The target is a nuclear transport factor 2 family protein from Alphaproteobacteria.

Target sequence: MLRTALGDRVNQGGSSFMDLVADDIIMDFPFALPGQVTQLNGAKDIAQHLEALSSLITLDRMSDPIVHVTSDPDVVIVEVDGFGVGLPTGEAYEQSYVCVITTRNKRIVYYKDYWNPIVFLRALQGSATIDALIGGSSDAH

Starting nanobody binder, numbered sequentially along the chain: QVQLQESGGGLVQAGGSLRLSCAASGSISSSAKYTWYRQAPGKQREWVATMLKDGKPYYASSVEGRFTLSRDNAKNTVYLQMNSLKPEDTAVYYCNLDFGMDEYWGQGTQVTVSS

Co-folded model of the target and the binder:
């Protein structure tokens, strides 16, 4: 997905996300829930964070990315959807991501990761519980 | 590089059992996250079960109580014991190995459950 979206802004070799990132990459999470990680510094911290997330969510498919170029040739905005399940509930996890990505020297140096925290909570806590809080009109008794 | 090989599929009558294996080879840690998916013809791929690195299992509601995950770390192999099989379990079963950053897929093994 990311190699397709970024094209020649990144090296096309390798097979993993970590092959695309600079050692000193910064990753921000503007929609992080209270008490959650809001920024990661360096490839090692990102690897640890991705492993922790993989214990909660599993993704089996990503959509084709939609890429928006910006006035800065090193910065793009990527829209992409992810499809999987929340492991604690077994419920569908259908997330829409918006990513603001800065590249330099064929590597990602900055990644701002926007995703819907309500979709995440529904996958972890259950749709009935979260929908009752949001809608206030659930007939789940 | 990591390669996955599923095995243990076949034809079985409804109510029968099969044990699928997912063997990993190459440079891997002694434990990893393994996920089983299945895909019947004309349908989207469906999540079946996941075993986390620490051995904690999760199951889809459609298979819980009938399917059991187990692991042999010495062989880098995860097993899916499938009991009380139903015709709707007919699918190609895929193993996925996930390190949080990298994922690998097997080629799949066919399971056919006759009525």
């Amino acid at each position: 997905m990311l190699r397709t979206a970024l094209g020649d802004r990144v090296n096309q070799g390798g097979s993993s996300f970590m092959d695309l990132v600079a050692d000193d990459i910064i990753m921000d999470f503007p929609f992080a829930l209270p008490g959650q990680v809001t920024q990661l510094n360096g490839a090692k911290d990102i690897a640890q964070h991705l492993e922790a997330l993989s214990s909660l969510i599993t993704l089996d498919r990503m959509s084709d990315p939609i890429v928006h170029v910006t006035s800065d040739p090193d910065v793009v905005i990527v829209e992409v959807d992810g499809f999987g399940v929340g492991l604690p509930t077994g419920e569908a996890y259908e997330q829409s991501y918006v990513c603001v990505i800065t590249t330099r020297n064929k590597r990602i140096v900055y990644y701002k990761d926007y995703w819907n925290p309500i979709v995440f909570l529904r996958a972890l806590q259950g749709s009935a519980t979260i929908d009752a809080l949001i809608g206030g009109s659930s007939d789940a008794h | 590089q990591v390669q996955l090989q599923e095995s243990g599929g076949g034809l079985v009558q409804a109510g029968g059992s099969l044990r699928l294996s997912c063997a990993a080879s190459g440079s891997i840690s002694s434990s990893a996250k393994y996920t089983w998916y299945r895909q019947a013809p004309g349908k989207q791929r469906e999540w079946v079960a996941t075993m986390l690195k620490d051995g904690k299992p999760y199951y889809a509601s459609s298979v819980e109580g009938r399917f059991t995950l187990s692991r042999d770390n010495a062989k880098n192999t995860v097993y899916l014991q499938m009991n009380s099989l139903k015709p709707e379990d007919t699918a190609v079963y895929y193993c996925n190995l996930d390190f949080g950053m990298d994922e690998y897929w097997g080629q799949g093994t066919q399971v056919t459950v006759s009525s």

The structures and binding effects described here may be plausible, but all were computed, not measured.

## Design 1

Y58L and D102Y on the binder: predicted binding was far down against the starting design, the first running best. The binder's Tyr58, in CDR2, had rested against the target's Leu87 and Pro88, while Asp102, in CDR3, lay against the target's Ser16. With one ring removed and another added, no reliable binding pose emerged. Either mutation could have been responsible.

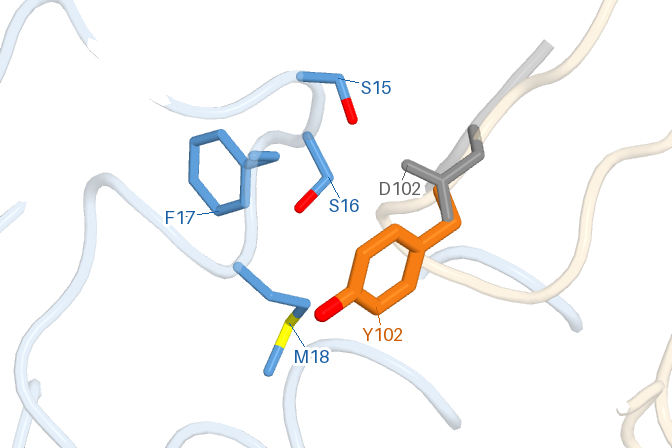
D102Y beside target Ser15, Ser16, Phe17 and Met18, with the old side chain gray, the new one orange and target residues blue. Dashes in these pictures mark polar contacts in a single prediction; the discussion ignores those that don't recur across predictions.

## Design 2

The computed verdict on K33N and K53R in the binder: binding worsened sharply. Lys33, in CDR1, had hydrogen-bonded to the target backbone at Ser54 and Ile57, and Lys53, in CDR2, had formed a salt bridge with the target's Glu51. Asparagine is shorter and uncharged, while arginine keeps the charge in a bulkier group. The variant could not be placed confidently, and the two effects could not be separated.

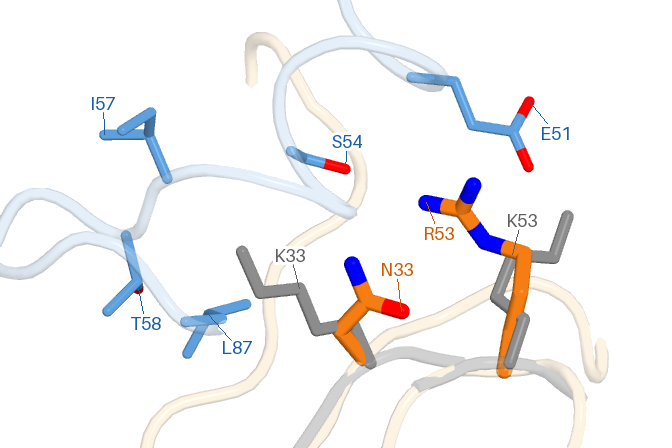
K33N and K53R, overlaid on the earlier pose, near target Glu51, Ser54, Ile57 and Thr58.

## Design 3

For the Y58H variant, the interface was predicted to bind worse than the running best. The binder's His58 still touched the target's Leu87 and gained a hydrogen bond to its backbone, but lost Pro88. Aromatic rings stack well against proline, so tyrosine's coverage of both loop residues was probably worth more than the new bond.

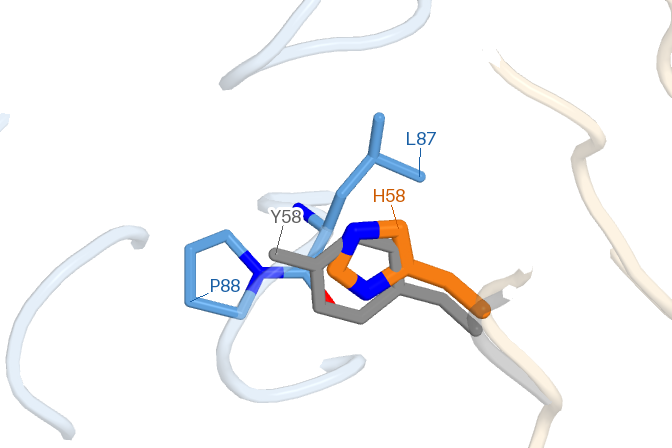
Y58H with target Leu87 and Pro88.

## Design 4

K53R and Y58N on the binder: modelled binding fell far below the running best. These mutations altered the partner of the target's Glu51 and replaced the ring over Leu87 and Pro88 with a small polar amide. No dependable pose was found. Losing the ring was a plausible cause, though the arginine may have contributed.

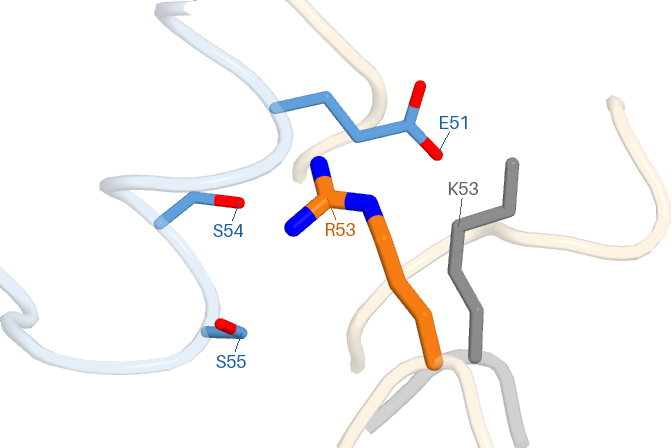
K53R, overlaid on the earlier pose, near target Glu51, Ser54 and Ser55.

## Design 5

The predicted verdict on Y58W in the binder: much weaker binding. Tryptophan offered more aromatic surface to the target's Leu87 and Pro88, yet this mutation alone left the binder without a convincing pose. Together with the smaller histidine, it suggested that this spot called for tyrosine's particular size and shape.

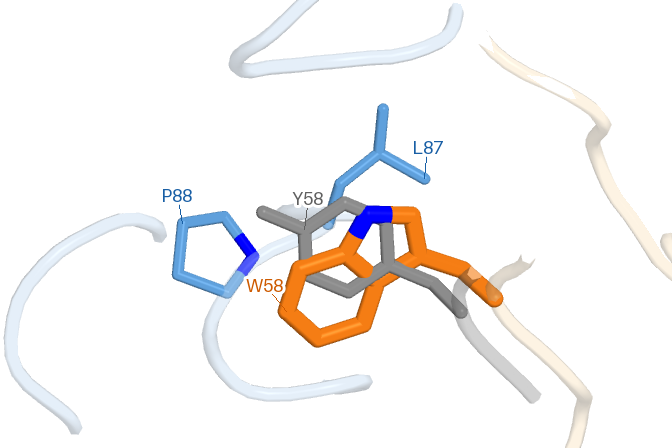
Y58W with target Leu87 and Pro88.

## Design 6

The variant carrying Y58I and D102T was expected to bind far worse than the running best. Branched isoleucine replaced the flat ring against the target's Leu87 and Pro88, and threonine removed the negative charge beside its Ser16. The binder's placement was too uncertain to reveal new contacts or single out either mutation.

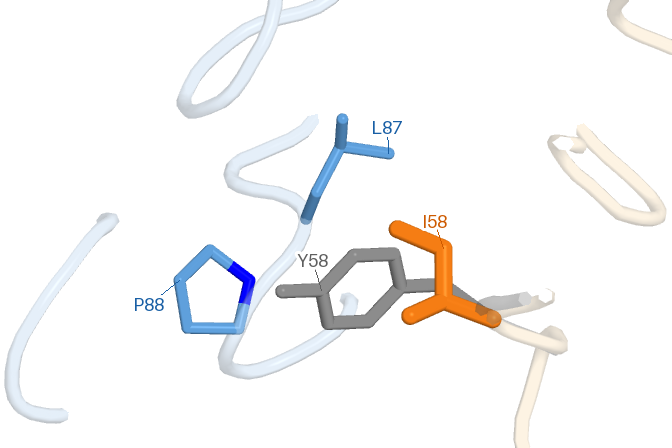
Y58I, overlaid on the earlier pose, near target Leu87 and Pro88.

## Design 7

S31K and E103S on the binder: predicted binding was up, making this the new running best. Position 31, in CDR1, had no lasting contact before or after. Glu103, in CDR3, had only grazed the target's Leu59, and serine made no consistent contact. The binder's framework Tyr37 even lost its hydrogen bond to the target's Thr58. The contacts did not explain the gain, and neither mutation could be credited alone. Both were carried forward.

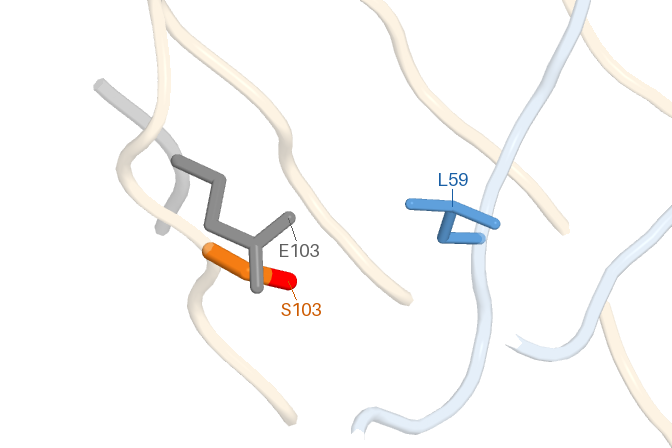
E103S with target Leu59.

## Design 8

The computed verdict on Y34R in the binder: binding held about steady. Neither side chain at this CDR1 position made regular contact with the target. Elsewhere, the salt bridge from the binder's Lys53 to the target's Glu51 disappeared at no clear cost, hinting that it was dispensable. The mutation was not kept.

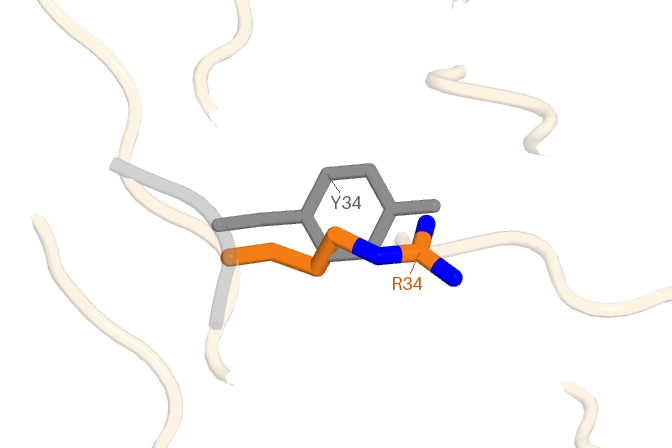
Y34R, with no target residue close enough to be drawn.

## Design 9

For the G100L variant, the interface was predicted to bind better than the running best. Glycine, lacking a side chain, had made no persistent contact from this CDR3 position. Leucine reached the target's Met18 and Ala47, two nonpolar helix residues, and burying that greasy surface likely supplied the gain. G100L joined S31K and E103S in the running best.

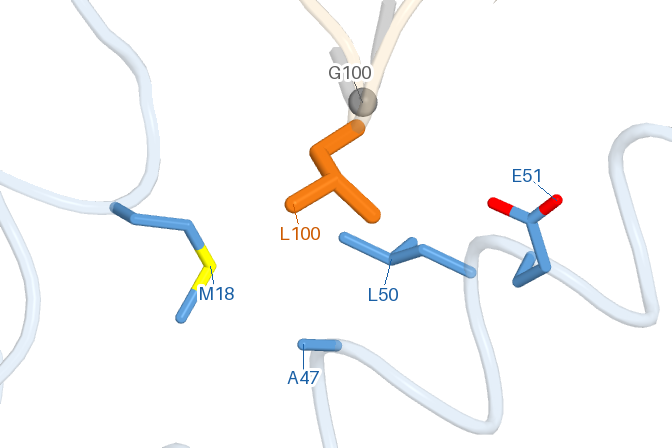
G100L with target Met18, Ala47, Leu50 and Glu51.

## Design 10

K33Q and D102W on the binder: expected binding dropped steeply. In the running best, Lys33 hydrogen-bonded to the target's Ser54 and Thr58, as well as the backbone at Ser54 and Ile57. Asp102 touched the target's Ser16 and hydrogen-bonded to the Phe17 backbone. Swapping both charged groups, one for an amide and one for a large ring, left no trustworthy pose and no way to divide the blame.

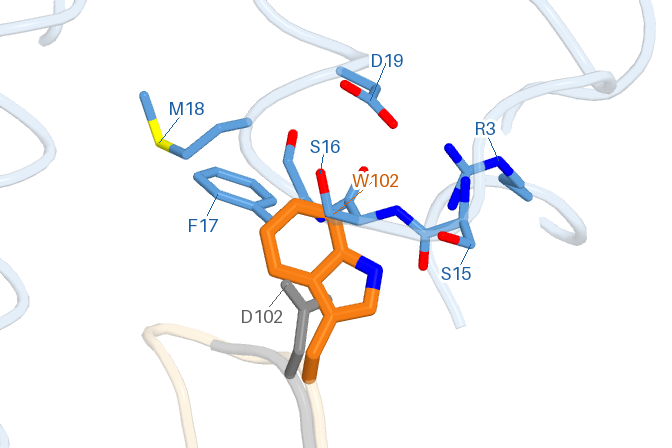
D102W, overlaid on the earlier pose, near target Ser15, Ser16, Phe17 and Met18.

## Design 11

The modelled verdict on D102Y alone in the binder: binding worsened greatly. The nanobody moved to a different pose, in which Tyr102 merely brushed the target's Gly35 and Val37. Aspartate's compact carboxylate is well suited to accepting a hydrogen bond from a backbone NH, like that of the target's Phe17. A bulky ring probably could not take its place.

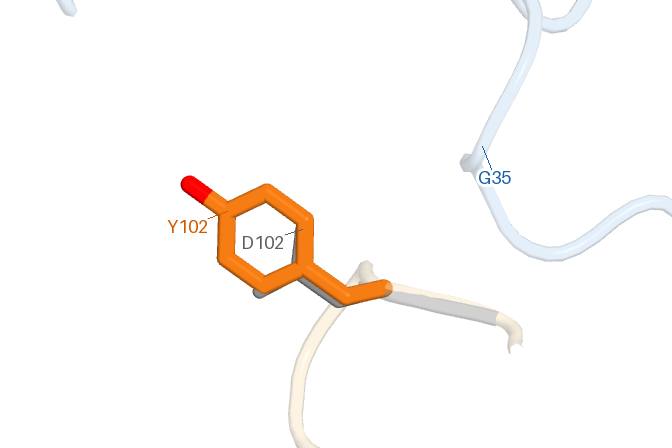
D102Y near target Gly35, with the old binder overlaid on the variant.

## Design 12

For the K53S variant, the interface was predicted to bind about the same as the running best. Serine gave up the packing and salt bridge with the target's Glu51, but the binder's Lys31 formed a salt bridge with that glutamate instead. One lysine may have covered for the other. The running best kept Lys53.

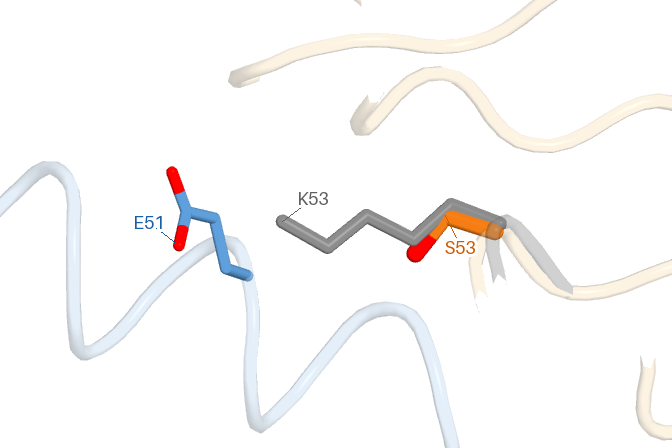
K53S with target Glu51.

## Design 13

K33R and Y58G on the binder: computed binding was down by a wide margin. Arg33 preserved the bonds to the target backbone at Ser54 and Ile57, but traded the other hydrogen bonds to Ser54 and Thr58 for packing. Gly58 lost both Leu87 and Pro88 on the target.

The binder's Tyr37 regained its bond to the target's Thr58, and Leu100 reached the target's Leu50, but these did not compensate. The missing ring was a likely cause, although K33R was never tested alone.

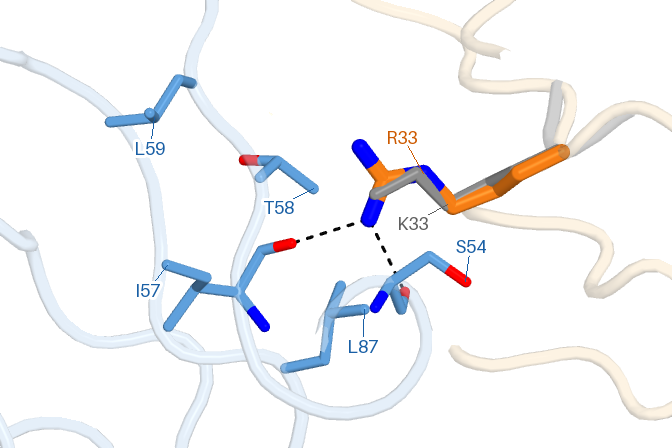
K33R with target Ser54, Ile57, Thr58 and Leu59.

## Design 14

The predicted verdict on L100E in the binder: binding worsened. Glutamate still leaned on the target's Met18 but no longer met Ala47. The lost contact, along with the cost of holding a charge against nonpolar surface, probably accounted for the decline.

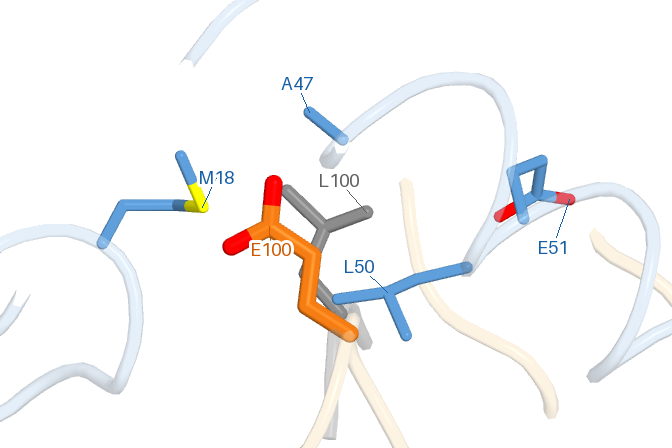
L100E with target Met18, Ala47, Leu50 and Glu51.

## Design 15

With Y58F and D102W, the modelled interface bound far worse than the running best. The binder adopted another pose. Position 58 left the target's Leu87 and Pro88 and only skimmed Asn41, while position 102 left Ser16 and Phe17 for faint contacts with Gly35, Gln36 and Val37. Since a ring at 102 had already displaced the binder in design 11, this said little about phenylalanine at 58.

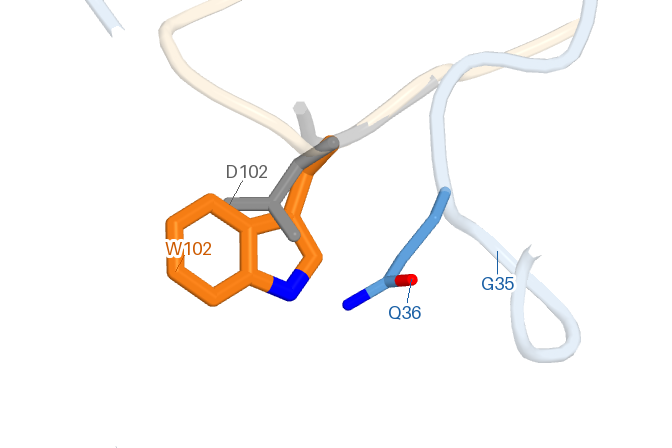
D102W near target Gly35 and Gln36, with the old binder overlaid on the variant.

## Design 16

T50V and L100W on the binder: predicted binding sank well below the running best. Val50, in CDR2, touched the target's Leu87 as threonine had, while Trp100 exchanged the target's Met18 and Ala47 for Leu50.

The binder's Lys33 gained packing against the target's Thr58, and its Tyr104 bonded to the Ser15 backbone. However, Lys33 lost a hydrogen bond to Ser54, Trp47 lost Gly90, and Tyr58 lost Pro88. An oversized tryptophan may have nudged the whole interface, though valine could have played a part.

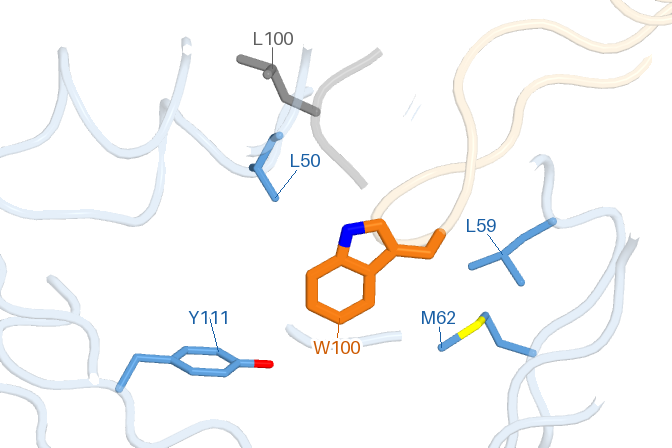
L100W near target Leu50, Leu59, Met62 and Tyr111, with the old binder overlaid on the variant.

## Design 17

The computed verdict on L52A and D102I in the binder: a large loss of binding. Alanine shortened the CDR2 side chain that had rested on the target's Ser55, and isoleucine's side chain could not hydrogen-bond to the target's Phe17 backbone. No pose was credible. This fitted the other replacements of Asp102, but left the effect of L52A unresolved.

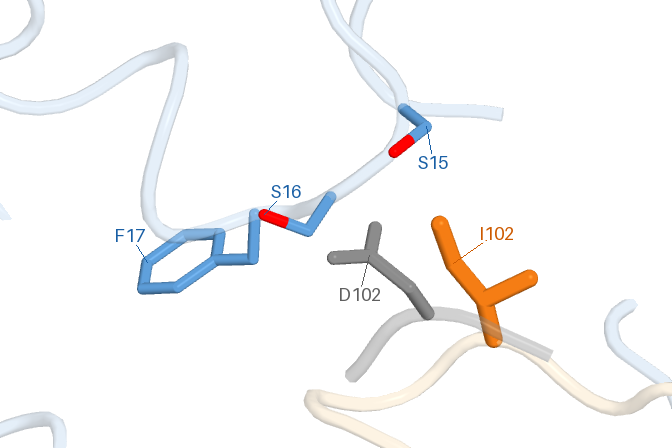
D102I with target Ser15, Ser16 and Phe17.

## What this target wants from a binder

The overall best was design 9, carrying S31K, G100L and E103S. It was predicted to bind far better than the start, with a confidently modelled interface.

Final sequence: QVQLQESGGGLVQAGGSLRLSCAASGSISSKAKYTWYRQAPGKQREWVATMLKDGKPYYASSVEGRFTLSRDNAKNTVYLQMNSLKPEDTAVYYCNLDFLMDSYWGQGTQVTVSS

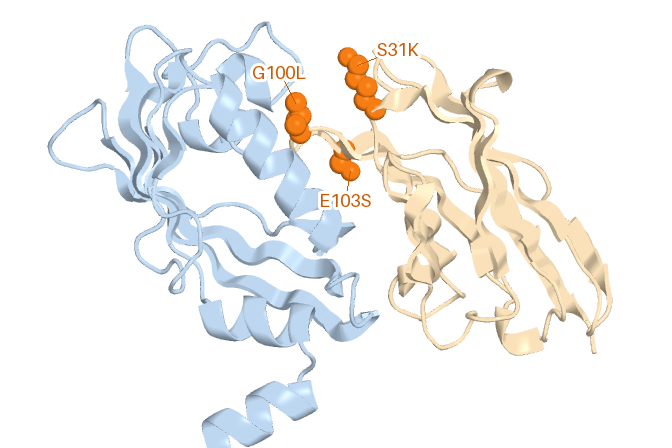
The final complex, with the target pale blue, the binder pale orange and the side chains that differ from the start shown as orange spheres.

The predictions favored tyrosine at binder position 58, spanning the target's Leu87 and Pro88, with Trp47 and Thr50 also against Leu87. In CDR3, they favored a medium-sized hydrophobic residue, Leu100, on the target's Met18 and Ala47, and a small hydrogen-bond acceptor, Asp102, at the Phe17 backbone. Between them, the binder's Met101 covered the target's Phe17 and Leu50.

The binder's Lys33 donated hydrogen bonds to the target's Ser54, Ile57 and Thr58. Every design replacing it fared much worse, though always with a second mutation. Framework Arg45 formed a salt bridge with the target's Asp60, flanked by the binder's Tyr37 and Trp105, but those positions went untested.

Binder positions 34 and 53 each tolerated a mutation, the latter with Lys31 available to meet the target's Glu51. The predictions argued against a smaller or larger ring at 58, a negative charge at 100, and bulk in place of Asp102.